# Nanobody variants against a putative lumazine-binding protein from Palleronia

Target sequence: MGAEDAARATLEQFIDATARRDLSLMRSLFHADAAFSGRLGQREVVGSIYPFFDHLAQNEVYSTYAARIVALSAAPGCAGARLEQRELFGATWDTFLHLRDGPEGWQITAMLSCPRA

Starting nanobody, numbered sequentially: QVQLQESGGGLVQAGGSLRLSCAASERISRFNSMGWFRQGPGKEREFAAAILSAGDRTYYADSVKGRFTISRDNDKNTVYLQMNSLKPDDTAVYYCAANYWYSLTLALLLSFYEYWGQGTQVTVSS

All structures and effects on binding described here come from computation, not experiment.

## S to K at position 103

Replacing S with K at position 103 in the binder's CDR3 leaves the ranking about level. The serine only grazes target S63 and Y65, while the longer lysine reaches A66. Nearby, binder Y102 and L104 gain contacts, but L104 leaves target A19, T105 loses its hydrogen bond to the S63 backbone, and F112 leaves A66. Gains and losses seem to cancel, and the starting design remains the current lead.

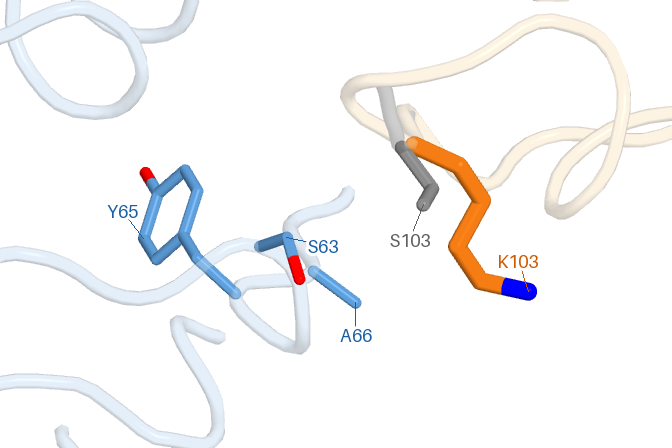
S to K at position 103 near target S63, Y65 and A66, with the old side chain gray, the new one orange and target residues blue. These views use one predicted model apiece and draw its polar contacts as dashes; the description keeps to bonds found in a majority of the models.

## F to I at position 112

With F to I at position 112, also in CDR3, the variant ranks far worse. The phenylalanine rests against A66 on a target strand. With isoleucine, the complex cannot be placed reliably, so there are no new contacts to compare. Hydrophobicity alone is evidently insufficient, and the ring's shape may matter. F112 stays.

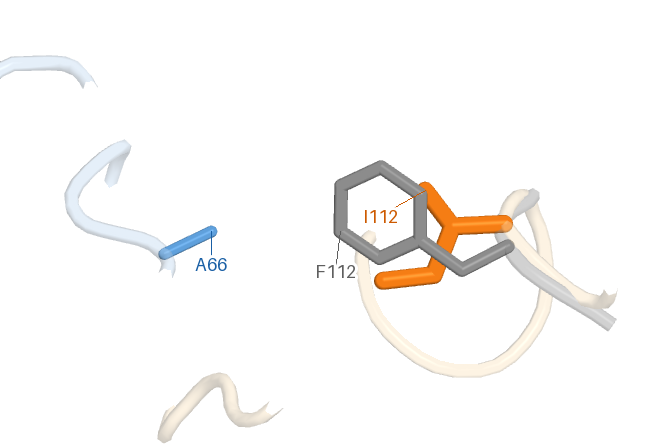
F to I at position 112, with target A66.

## R to S at position 30, L to G at position 108

Combining R to S at position 30 with L to G at position 108 is far inferior by the score. In CDR1, R30 forms a salt bridge with target E4 and lies along R8, while L108 in CDR3 covers target T64. Both replacements remove side-chain bulk, and no dependable binding arrangement emerges. Neither can be blamed separately, and both are dropped.

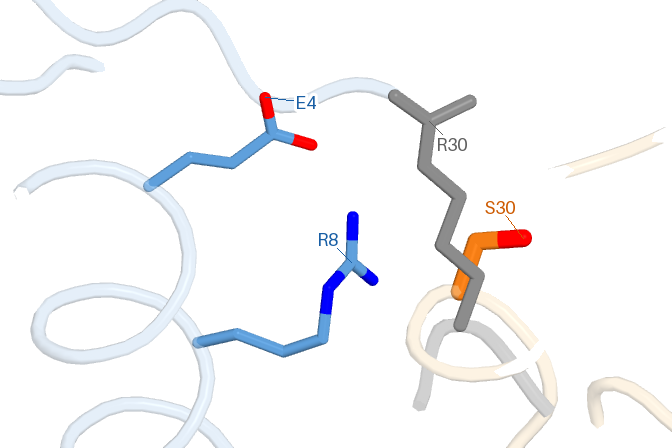
R to S at position 30, with target E4 and R8.

## R to V at position 27, A to L at position 54

R to V at position 27 plus A to L at position 54 ranks about the same as the current lead. Valine gives up the CDR1 salt bridge with target D5. In CDR2, leucine lies against target E12 and D16, where alanine only brushes E12. Binder R30 also switches its salt bridge from E4 to E12. Added packing may offset the lost charge pair, but neither replacement is kept.

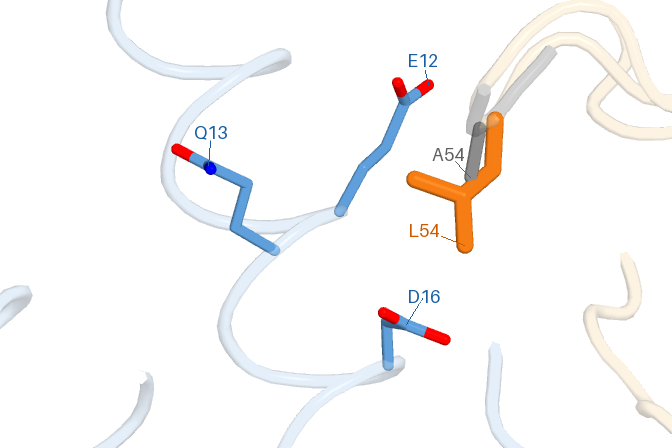
A to L at position 54, with target E12, Q13 and D16.

## F to E at position 112

The variant with F to E at position 112 ranks worse. Glutamate loses the ring's contact with target A66 and only skims R86, without a salt bridge. New contacts from binder S103 and T105 apparently fail to compensate, so F112 stays. The contacts do not explain why glutamate costs less than isoleucine.

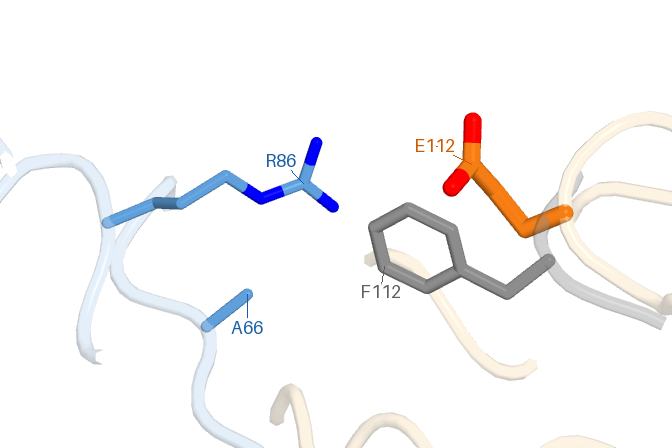
F to E at position 112, with target A66 and R86.

## R to H at position 30

R to H at position 30 makes no real difference to the ranking. Histidine hydrogen-bonds to target E4 in place of the salt bridge and still leans on R8. Being mostly neutral, it also avoids arginine's like-charge approach to R8, which may balance the weaker attraction to E4. The current lead keeps R30.

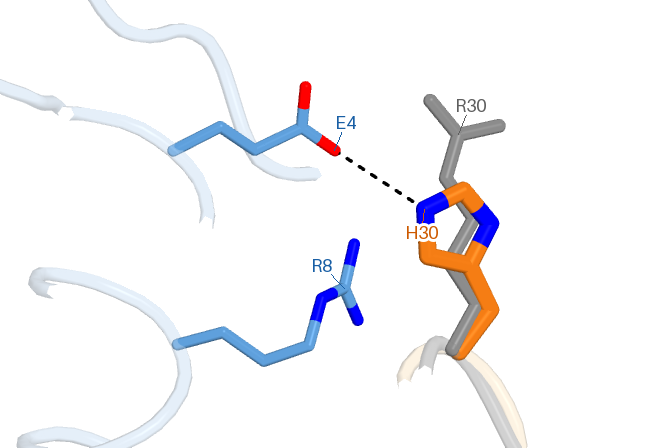
R to H at position 30, with target E4 and R8.

## S to T at position 53, L to R at position 104

Pairing S to T at position 53 with L to R at position 104 gives roughly a tie. In CDR2, threonine loses serine's hydrogen bond to target E12. In CDR3, arginine keeps leucine's contact with target A19 and hydrogen-bonds to its backbone, but leaves R20. Binder Y102 also loses its hold on D16. The pair seems to trade contacts without net benefit and is set aside.

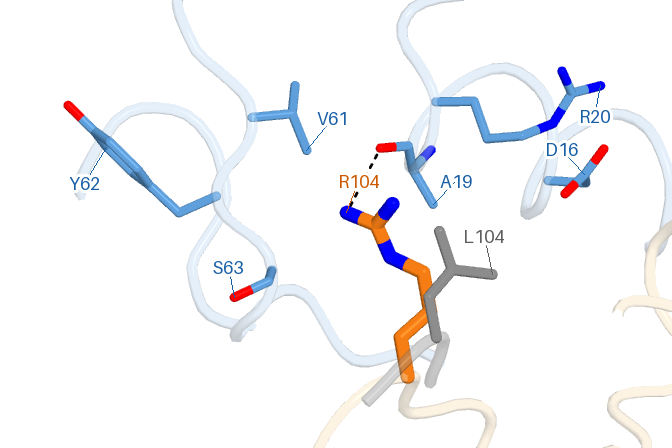
L to R at position 104, with target D16, A19, R20, V61, Y62 and S63.

## N to L at position 32

N to L at position 32 in CDR1 ranks better. Asparagine makes only glancing contact with target E12, A67 and R68, where a helix meets a strand. Leucine settles against E12. Glutamate has a nonpolar stem beneath its charged tip, so a hydrophobic neighbor can plausibly fill this space without needing a hydrogen-bond partner. L32 joins the current lead.

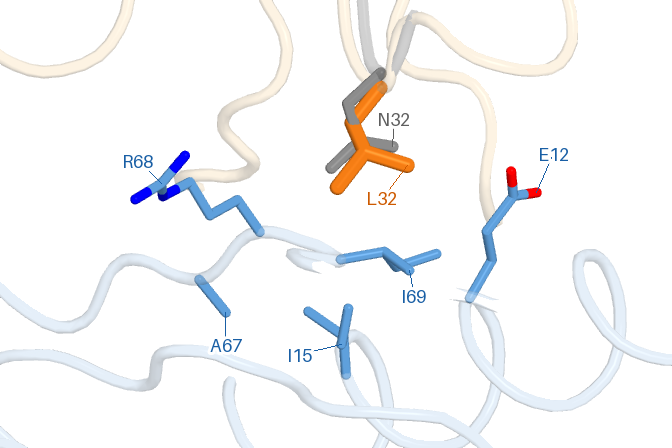
N to L at position 32, with target E12, I15, A67, R68 and I69.

## S to N at position 53

Changing S to N at position 53 is superior by the score. Like serine, asparagine hydrogen-bonds to target E12, but it also fits snugly against that residue. Binder A54 gains contact with D16, and Y102 with A19. The likely advantage is closer packing along the helix with the hydrogen bond preserved. N53 is carried forward.

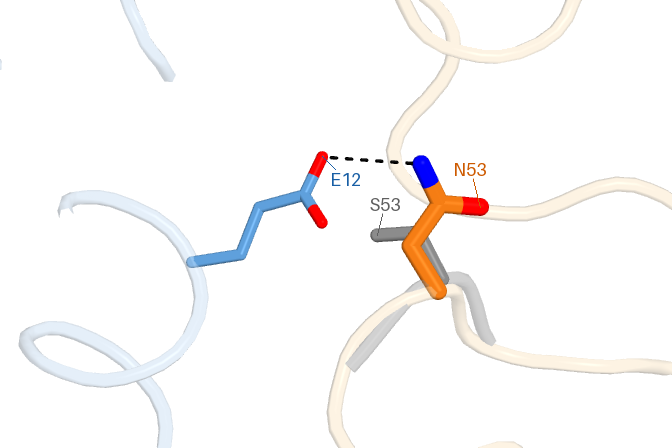
S to N at position 53, with target E12.

## G to R at position 55

G to R at position 55 in CDR2 ranks worse. Glycine has no lasting target contact. Arginine reaches target D16 without forming a salt bridge and brings its charge close to R20. Binder R57 already pairs with D16 and sits near R20, so a second arginine may crowd the area with positive charge. The current lead is unchanged.

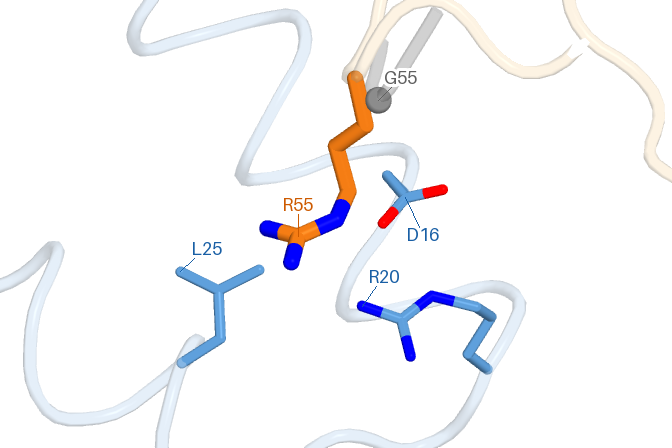
G to R at position 55, with target D16, R20 and L25.

## S to G at position 29, L to H at position 32

Together, S to G at position 29 and L to H at position 32 are inferior to the current lead. CDR1 position 29 is only at the fringe of the interface with either residue. Histidine loses leucine's contact with target E12, and binder N53 and A54 lose their packing along the same helix. That suggests position 32 as the cause, though the pair cannot be separated. Both are discarded.

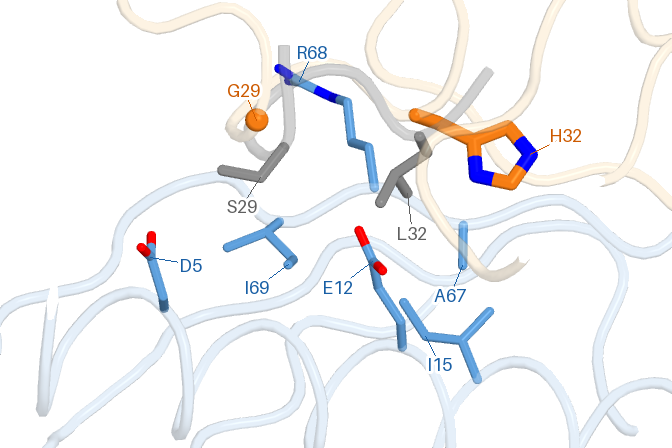
L to H at position 32 and S to G at position 29, with target D5, E12, I15, A67, R68 and I69.

## G to R at position 55, R to H at position 57

When G to R at position 55 comes with R to H at position 57, the variant ranks better. Histidine gives up R57's salt bridge with target D16 and only brushes R20. R55 now forms salt bridges with both D16 and the loop residue D22, although it remains near R20.

Since R55 alone ranks worse, its value depends on position 57. The two arginines probably compete for the acidic patch, and removing one lets the other engage fully. H57 is not tested alone, and both replacements enter the current lead.

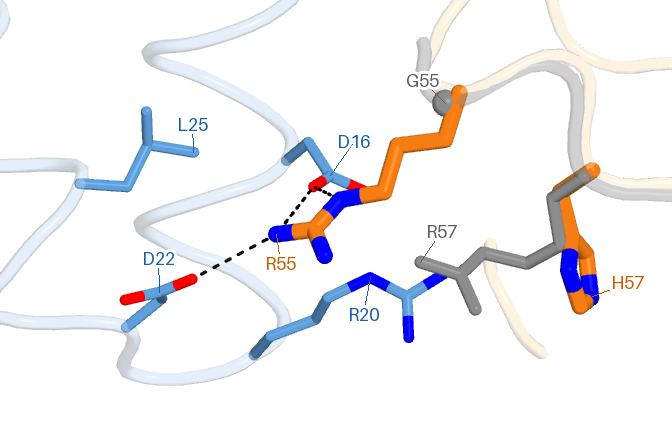
G to R at position 55 and R to H at position 57, with target D16, R20, D22 and L25.

## L to E at position 32

A large drop in rank follows L to E at position 32. Where leucine nestles against target E12, glutamate puts one negative charge beside another. Binder A54 also loses D16, and T105 loses its hydrogen bond to the S63 backbone. Repulsion plausibly unsettles the wider interface, so L32 stays.

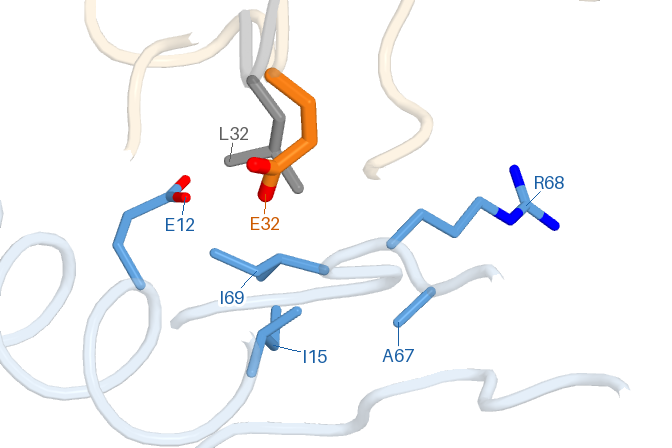
L to E at position 32, with target E12, I15, A67, R68 and I69.

## R to N at position 30, F to L at position 112

R to N at position 30 with F to L at position 112 ranks worse. Asparagine hydrogen-bonds to target R8 but abandons E4, leucine scarcely reaches A66, and binder Y102 loses contact with Y65. The result fits the earlier preference for F112, but either replacement could contribute. Neither is kept.

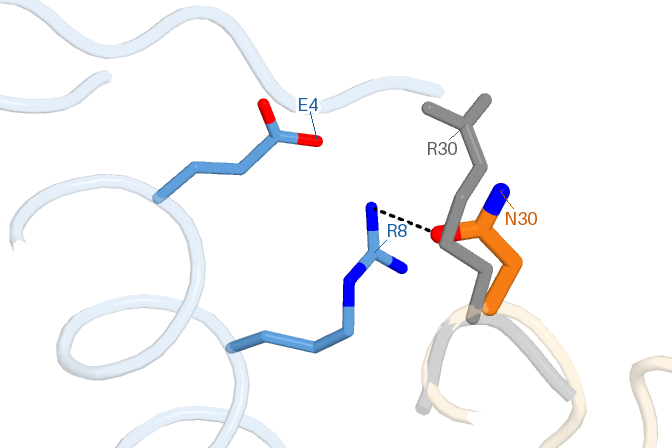
R to N at position 30, with target E4 and R8.

## R to D at position 55

Reversing the charge with R to D at position 55 ranks far worse. Aspartate gains a salt bridge with target R20, but forfeits those with D16 and D22 and sits close to D16's negative charge. The acidic residues appear to matter more than R20 at this spot. R55 is retained.

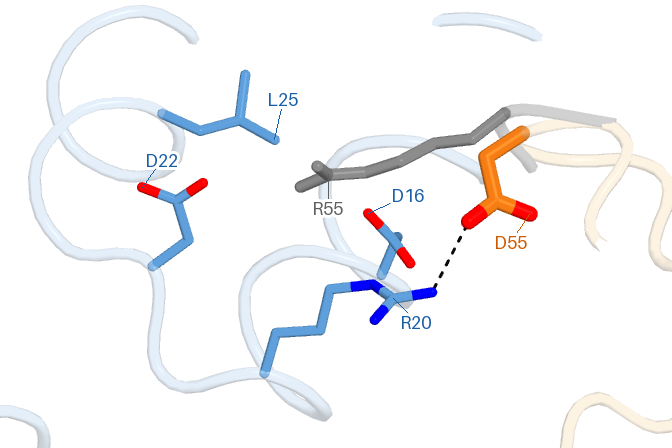
R to D at position 55, with target D16, R20, D22 and L25.

## R to D at position 30, N to S at position 53

The variant carrying R to D at position 30 and N to S at position 53 is inferior by the score. Aspartate forms a salt bridge with target R8 but faces the like charge of E4. Serine keeps the hydrogen bond to E12 and loses asparagine's packing. Undoing that earlier gain could explain the drop, so the effect of D30 is uncertain. Both are dropped.

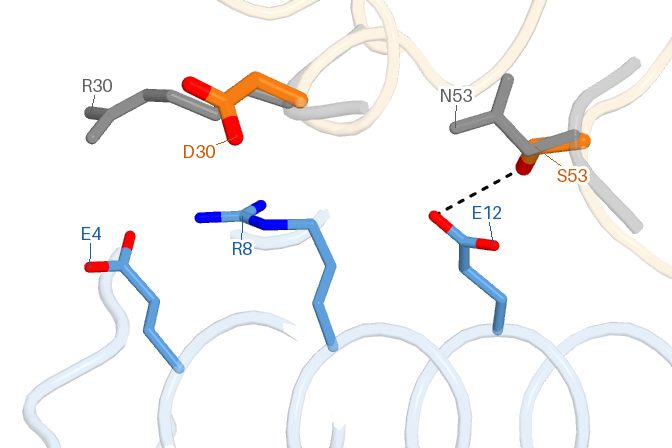
R to D at position 30 and N to S at position 53, with target E4, R8 and E12.

## The best design and what the target wants

The best design carries L32, N53, R55 and H57. It ranks far better than the start, with a confidently predicted interface.

Final sequence: QVQLQESGGGLVQAGGSLRLSCAASERISRFLSMGWFRQGPGKEREFAAAILNARDHTYYADSVKGRFTISRDNDKNTVYLQMNSLKPDDTAVYYCAANYWYSLTLALLLSFYEYWGQGTQVTVSS

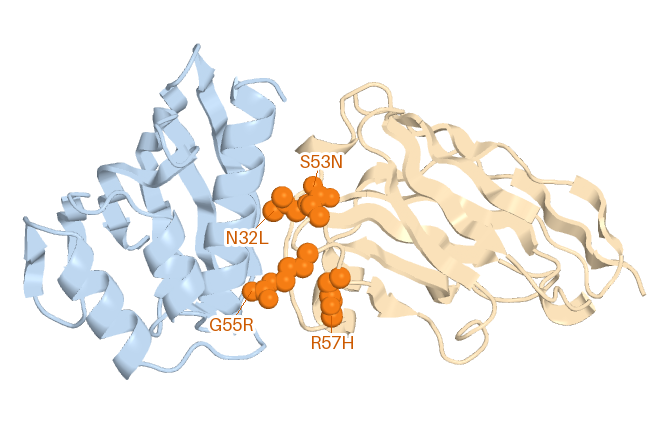
The whole final complex, with the target pale blue, the binder pale orange and side chains that differ from the start as orange spheres.

The predictions favor close packing around target E12, with hydrophobic leucine at binder position 32 and hydrogen-bonding asparagine at 53. Target D16 and D22 suit arginine at 55, when 57 is histidine instead of a second arginine. Binder R27 pairs with target D5, and position 30 engages E4 about equally well as arginine or histidine.

CDR3 supplies the aromatic contacts. Binder W101 spans target A66 to R68, E84 and R86. Y102 lies against target I15, D16, A19 and Y65, hydrogen-bonding to D16 and, through its backbone, to A67. Neither is varied, so their importance is inferred from contacts alone. Binder L104, T105 and L108 complete the surface, and F112 over target A66 outranks every variant that replaces it.

For predicted binding, avoid acidic side chains at 32 and 55, arginines at both 55 and 57, and loss of the ring at 112. A new salt bridge is a poor bargain here if it costs existing ones and puts like charges together.